Researcher: The target is ribonuclease VapC: MLNARYLVDKSAFARKSHPDVARVIDPLIATGSLARCGIFELEVFYSARNAEELDNDRRDLSLALPLADTRQDDFERAADYLGLLAKRGLHRSVPIPDLVLAAVAERSGLTVLHYDRDFEALRAVVGLDAEWVMPQGSVP

The starting antibody Fv, numbered sequentially along each chain, is: VH: EVQLQQSGPELVQPGASVKISCKTSGYTKGWQDMHWVKQSHGKSLEWIGGIYKVSEVISYKQSFKDKATLTVDKSSSTAYMELNSLTSEDSAVYYCATKGFLYWGQGTLVTVSA VL: DILLTQSPAILSVSPGERVSFSCRASQSVDRSLHWFQQRINGSPRLLIEYAKILASGIPSRFSGSGSGTDFTLTINSVESEDIADYYCQQTESLPWTFGSGTKLEIK

Here is the predicted structure of the unmutated complex.
């Protein structure tokens, strides 16, 4: 049973060096309340500057964050999201990783923790449960 | 549907404090973010600040940092804004809004009498 | 602070006409620009979020466009119930700010 309440997006996690973001994220990590999923991990690894950094990131994430499983059903749900977004001309505005992350969060009963306005399109169009880690515009 | 119910109008003297409440109904999952907005008579809207219920992260517009205090009672899911050291400049309608600015309260009129 | 300039201050049109509201930002707000309606004695009502996303329950005669600094709200066929003040808001940068508003009058 997953004890987490949040599923982290890279947009929030990438800003964890900012003191105000750390004040939100660090307690969630300490209590096991912040989960990761596969697509988030791939985005973090993709941003690594070399193999050593990637290996460190893989180790650090697996020790710090409980895993929310990804299933084929999540891709099917992400396709449903695309259909709803397309009705409003927004299907090219939301990156595929964000769609998959949102689907995992919905099925797992988790709130997406982010710092990316693209999740506002998903919130508005599909009713995604999502929360800004900090108010939009408060950190670079 | 979703409704935000604010506490009633306040007529107060200069120097006093007032605490305005905001509570949701018809919102099965509950609110996550709550924002407060000031509207002086016949004028535009001014964002005061916002509070996130779970994290309790608070952000204020700088001009309101010493004027307003945002809090939440997690057990009742009630958001509060306290305005201190009231002057005639604080006479306005105050709104709460949630889920960004999708749902708004009915407004609370605060009148500071000279 | 990002200044939002709405023009004109008052729009006066006949029922059924197309009307457009202008909002200009003092610096880019990307797409983080939202539109609200406020009827007399009413609370603000979200119409459009993020420049062009129609809010739930808002009639399709309303639409939004623009990005960066220049934004437009359009009503393609004005109805008498549309008599209201209209405000733009940016959420790109703190503090979040609102425009001064445009009043819509129906002849």
């Amino acid at each position: 049973m997953l004890n987490a309440r949040y599923l982290v997006d890279k947009s929030a996690f990438a800003r964890k060096s900012h003191p105000d973001v750390a004040r939100v994220i660090d307690p969630l990590i300490a209590t096991g309340s912040l989960a990761r999923c596969g697509i988030f991990e791939l985005e973090v690894f993709y941003s690594a500057r070399n193999a050593e950094e990637l290996d460190n990131d893989r180790r650090d994430l697996s020790l710090a964050l409980p895993l929310a499983d990804t299933r084929q059903d999540d891709f099917e749900r992400a396709a449903d999201y695309l259909g709803l977004l397309a009705k409003r001309g927004l299907h090219r505005s939301v990156p595929i990783p964000d769609l998959v992350l949102a689907a995992v969060a919905e099925r797992s009963g988790l709130t997406v923790l982010h710092y990316d306005r693209d999740f506002e399109a998903l919130r508005a169009v599909v009713g995604l449960d999502a929360e800004w880690v900090m108010p939009q515009g408060s950190v670079p | 549907e979703v409704q935000l119910q604010q506490s009633g109008p306040e007529l107060v003297q200069p120097g006093a404090s007032v605490k305005i409440s905001c509570k949701t109904s018809g919102y099965t999952k509950g609110w996550q973010d709550m924002h407060w907005v000031k509207q002086s008579h016949g004028k535009s809207l001014e964002w005061i600040g916002g509070i996130y219920k779970v994290s309790e992260v608070i952000s204020y517009k700088q001009s309101f940092k010493d004027k307003a205090t945002l809090t939440v009672d997690k057990s009742s899911s009630t958001a509060y804004m306290e305005l201190n050291s009231l002057t005639s400049e604080d006479s306005a309608v105050y709104y709460c809004a949630t889920k960004g600015f999708l749902y708004w309260g009915q407004g609370t009129l605060v009148t500071v009498s000279a | 602070d990002i200044l939002l300039t709405q023009s004109p201050a008052i729009l006066s049109v006949s029922p059924g006409e197309r009307v457009s509201f202008s909002c200009r930002a003092s610096q880019s707000v990307d797409r983080s620009l939202h539109w609200f309606q406020q009827r007399i004695n009413g609370s603000p009502r979200l119409l459009i979020e993020y420049a062009k996303i129609l809010a739930s329950g808002i009639p399709s005669r309303f639409s939004g466009s623009g990005s960066g600094t220049d934004f437009t709200l359009t009503i393609n066929s004005v109805e008498s119930e549309d008599i209201a003040d209209y405000y733009c808001q940016q959420t790109e940068s703190l503090p979040w700010t609102f425009g001064s508003g445009t009043k819509l009058e129906i002849k």

Modeller: All structures and binding effects here are computed, not measured.

Researcher: What do VH Y52F and K99D do?

Modeller: Together they are predicted to be very helpful, and become the baseline. In CDR-H2, Y52 touched the target's E131, W132 and P135; F52 keeps only P135, while VH V54 reaches E131. In CDR-H3, K99 lay against the target's R123, and D99 has no stable contact. Removing a positive charge beside that arginine may help, but neither substitution is isolated.

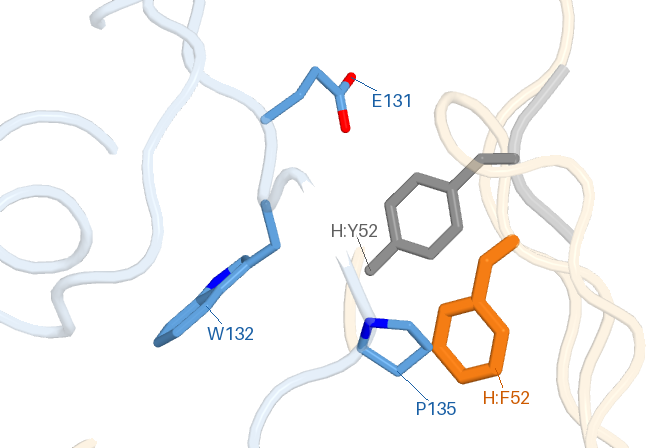
VH Y52F by target E131, W132 and P135, with the old side chain gray, the new orange and target residues blue. Each close-up shows one of several predicted models, with close polar atoms joined by dashes; the text follows the consensus of the predictions, so the two can differ.

Researcher: How about VH S55F with VL Y50K?

Modeller: The pair is predicted to be very harmful, and no reliable binding arrangement emerges. S55 touched the target's M134, where phenylalanine may be too bulky. In CDR-L2, Y50 rested against target R117 and E120 and hydrogen-bonded to Q136; lysine would replace that ring with a positive charge near R117.

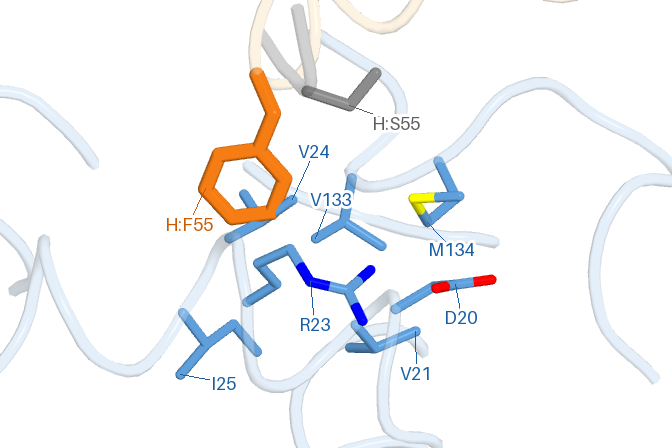
VH S55F overlaid on the baseline pose, near target V24, V133 and M134.

Researcher: And VL L94H with W96N, in CDR-L3?

Modeller: This step is predicted to be harmful. L94 touched the target's G137 and S138; H94 shifts toward P135 and hydrogen-bonds to the backbone of Q136 and G137. But N96 loses the tryptophan's bond to the Q136 backbone, and the histidine's gains apparently do not compensate.

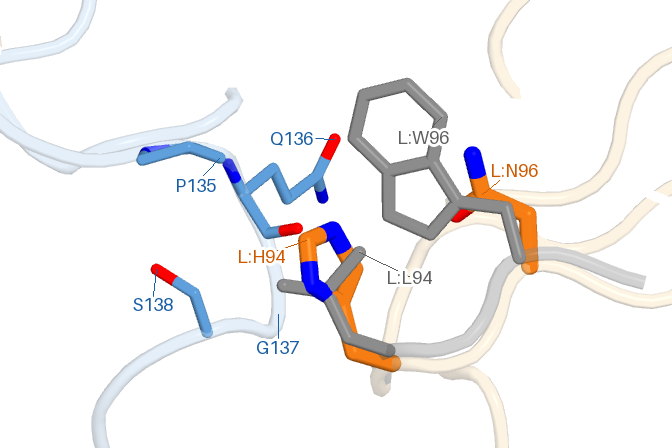
VL L94H and W96N beside target P135, Q136, G137 and S138.

Researcher: What about VH K53H and VL D30Y?

Modeller: They are predicted to be strongly harmful. K53 formed a salt bridge with the target's E131, and D30, in CDR-L1, with its R117. Histidine and tyrosine still touch those partners but give up the charge pairing, a likely cost. VL S32 also loses its hydrogen bond to R117.

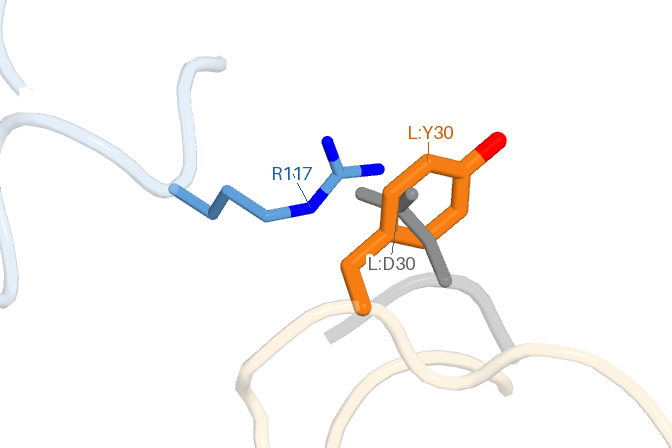
VL D30Y beside target R117.

Researcher: Suppose the substitutions are VL S32T and L94A?

Modeller: That combination is predicted to be very harmful, leaving the complex without a dependable structure. S32 hydrogen-bonded to the target's R117 and Q136, and threonine's extra methyl might disturb this. Alanine may be too short to cover target G137 and S138 as leucine did.

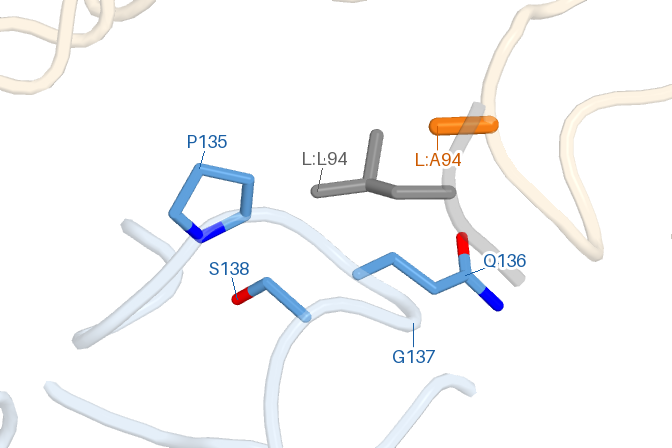
VL L94A near target P135, Q136, G137 and S138.

Researcher: What happens with VH G100R and VL S32D?

Modeller: Both carry forward, as the step is predicted to be helpful. G100 in CDR-H3 had no lasting contact. R100 pairs with the target's E120, hydrogen-bonds to the A130 backbone and lies along R123 despite their like charges. D32 keeps the bond to target Q136 and forms a salt bridge with R117, while VL E92 loses its own.

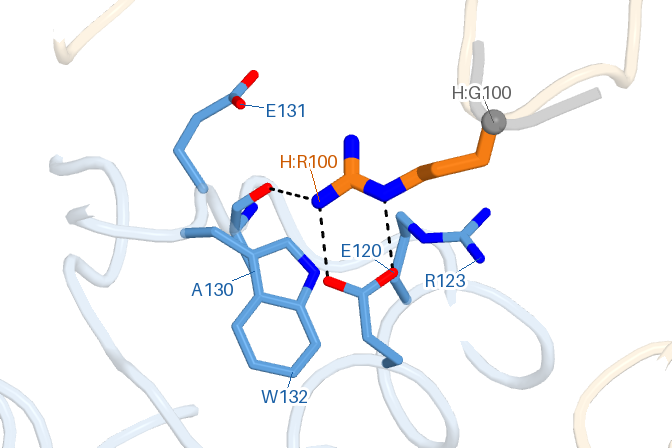
VH G100R among target E120, R123, A130, E131 and W132.

Researcher: Then VH R100Y, with VL D32S restoring the serine?

Modeller: This is predicted to be harmless but no gain, so the baseline stays. Y100 drops the salt bridge to target E120 yet retains the R123 and A130 contacts. S32 holds Q136, and VL E92 resumes pairing with R117. This suggests that filling position 100 matters more than its charge.

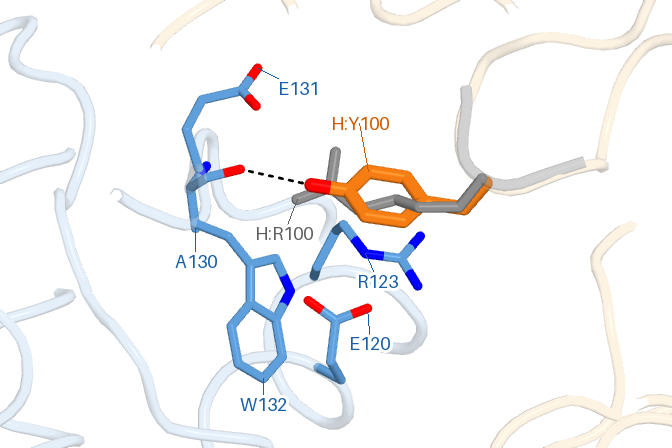
VH R100Y among target E120, R123, A130, E131 and W132.

Researcher: What does VL L94M do alone?

Modeller: It is predicted to be helpful and joins the baseline. In the preceding design leucine touches the target's S138, whereas methionine spans G137 as well. Its flexible, unbranched chain may follow this loop more closely.

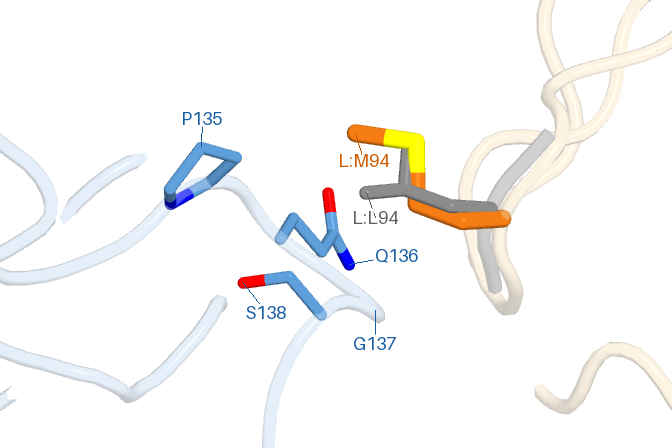
VL L94M against target P135, Q136, G137 and S138.

Researcher: How do VH S55N and VL D32W fare?

Modeller: They are predicted to be severely harmful, and the Fv finds no convincing placement. Tryptophan removes D32's charge pairing with target R117 and may crowd Q136. Asparagine could also suit the nonpolar M134 less well than the smaller serine, so the cause is unresolved.

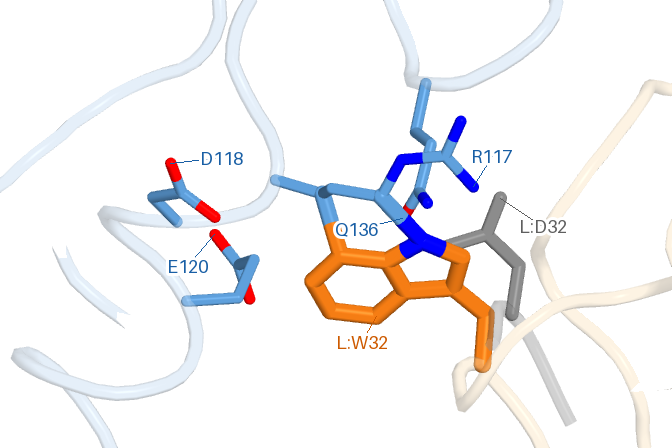
VL D32W near target R117, D118, E120 and Q136.

Researcher: And VH F52G?

Modeller: Glycine here is predicted to be harmful. The phenylalanine ring lay against the target's P135, and glycine makes no sustained contact. Other VH residues pick up contacts, but these apparently cannot replace the ring against proline.

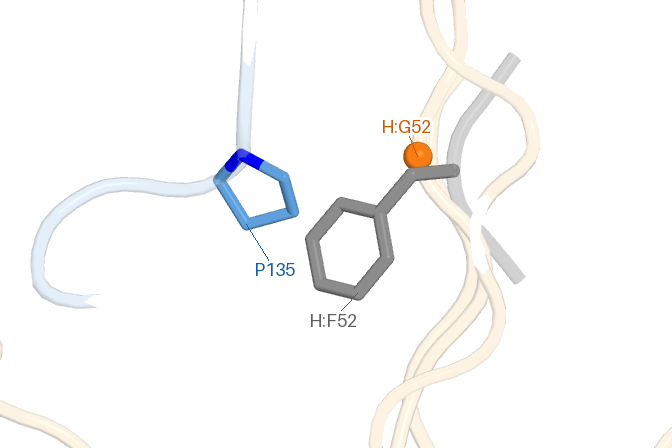
VH F52G beside target P135.

Researcher: What about VL I53F with W96M?

Modeller: The step is predicted to be very harmful. F53 in CDR-L2 touches the target's L90 and A121, as isoleucine did. M96, lacking the indole NH, loses both the backbone hydrogen bond and the close contact with target Q136. That is the more visible loss, though phenylalanine may also fit poorly.

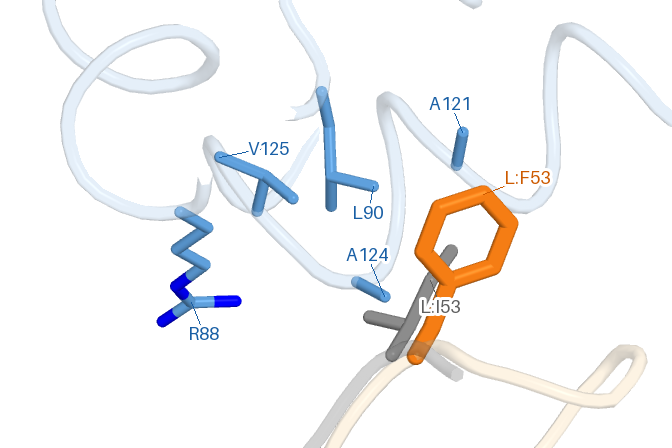
VL I53F near target R88, L90, A121, A124 and V125.

Researcher: Does VL T91G change anything?

Modeller: It is predicted to be harmful. The threonine in CDR-L3 hydrogen-bonded to the target's Q136, which glycine only grazes. VH R100 also loses a salt bridge it had with target E131, and VL E92 regaining R117 seems insufficient to offset these losses.

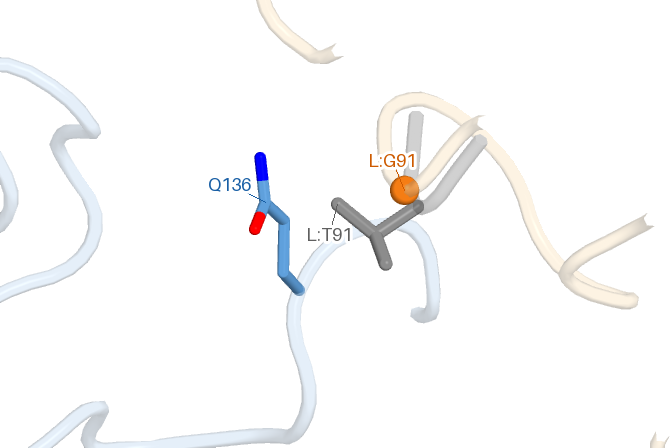
VL T91G beside target Q136.

Researcher: How about VH F52I and VL I53T?

Modeller: Jointly they are predicted to be strongly harmful. I52 still reaches the target's P135, but without a flat ring. The smaller, more polar T53 keeps target L90 and loses A121, while VH V54 and R100 lose their E131 contacts. Poorer nonpolar fit at either position could be responsible.

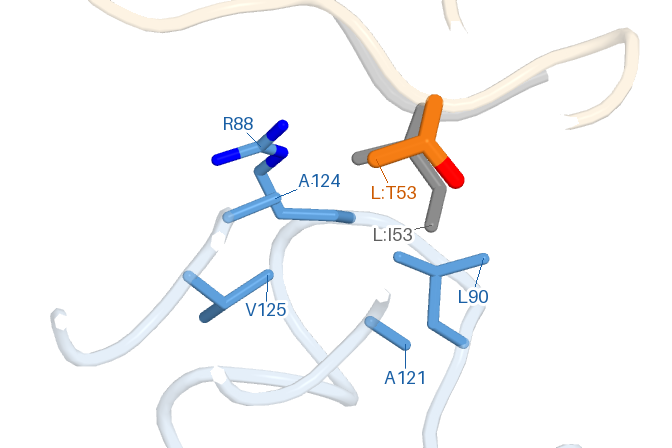
VL I53T near target R88, L90, A121, A124 and V125.

Researcher: And VH S55T with VL R31Q?

Modeller: These are predicted to be harmless, with no advantage, and are not kept. T55 adds target V24 to the M134 contact, though VH V57 loses M134. Q31 still touches target R117, shedding both the arginine's like-charge pairing there and its salt bridge with D118. Those effects may cancel.

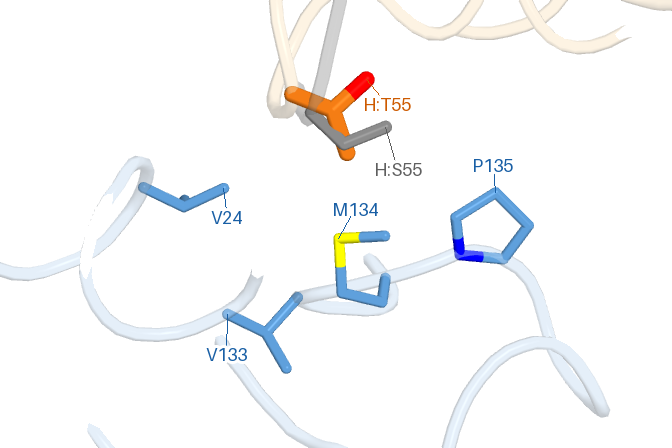
VH S55T by target V24, V133, M134 and P135.

Researcher: What does VL S93I do?

Modeller: It is predicted to be harmful. Serine and isoleucine alike only brush the target's G137 from CDR-L3, so the contacts do not explain this result.

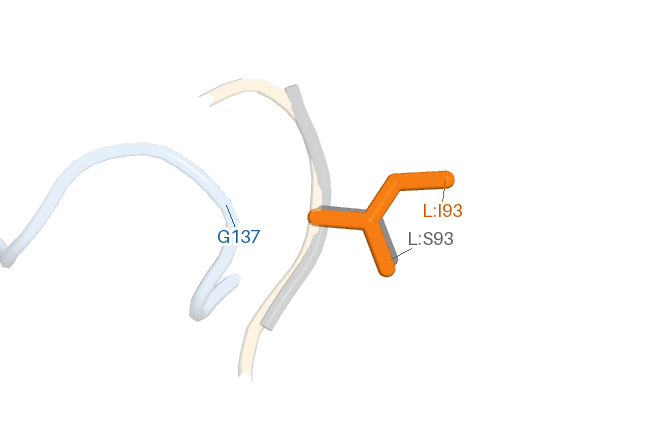
VL S93I near target G137.

Researcher: Which design is best overall?

Modeller: The one with VH Y52F, K99D and G100R plus VL S32D and L94M, predicted to bind far better than the start: VH: EVQLQQSGPELVQPGASVKISCKTSGYTKGWQDMHWVKQSHGKSLEWIGGIFKVSEVISYKQSFKDKATLTVDKSSSTAYMELNSLTSEDSAVYYCATDRFLYWGQGTLVTVSA VL: DILLTQSPAILSVSPGERVSFSCRASQSVDRDLHWFQQRINGSPRLLIEYAKILASGIPSRFSGSGSGTDFTLTINSVESEDIADYYCQQTESMPWTFGSGTKLEIK

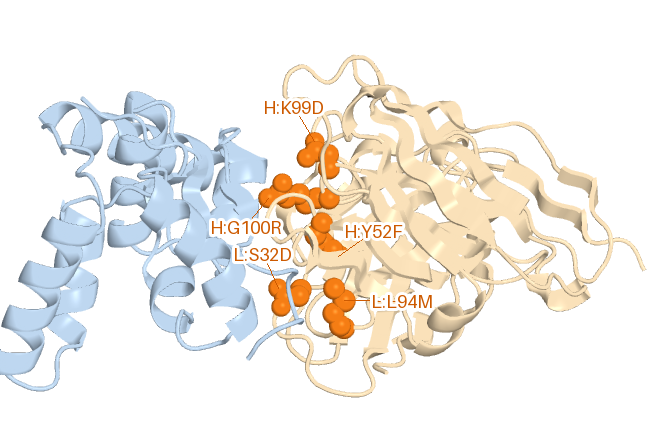
The final complex, target pale blue and binder pale orange, with side chains that differ from the start as orange spheres.

Researcher: So what does this target want from a binder?

Modeller: The predictions favor acidic partners for the target's R117, with aspartate at VL 30 and aspartate or serine at VL 32. Around target Q136 they favor hydrogen bonds from VL T91, W96 and Y50, with methionine at VL 94 covering G137 and S138. They also favor phenylalanine at VH 52 against P135, isoleucine at VL 53 against L90 and A121, and a large residue at VH 100, arginine or tyrosine, reaching R123 and the A130 backbone. Serine or threonine suits VH 55.

They argue against glycine at VH 52 or VL 91, and isoleucine at VL 93. Less certainly, since these came in pairs, they disfavor replacing VL W96 or Y50, removing the charges at VH 53 and VL 30, and bulky rings at VH 55 or VL 32.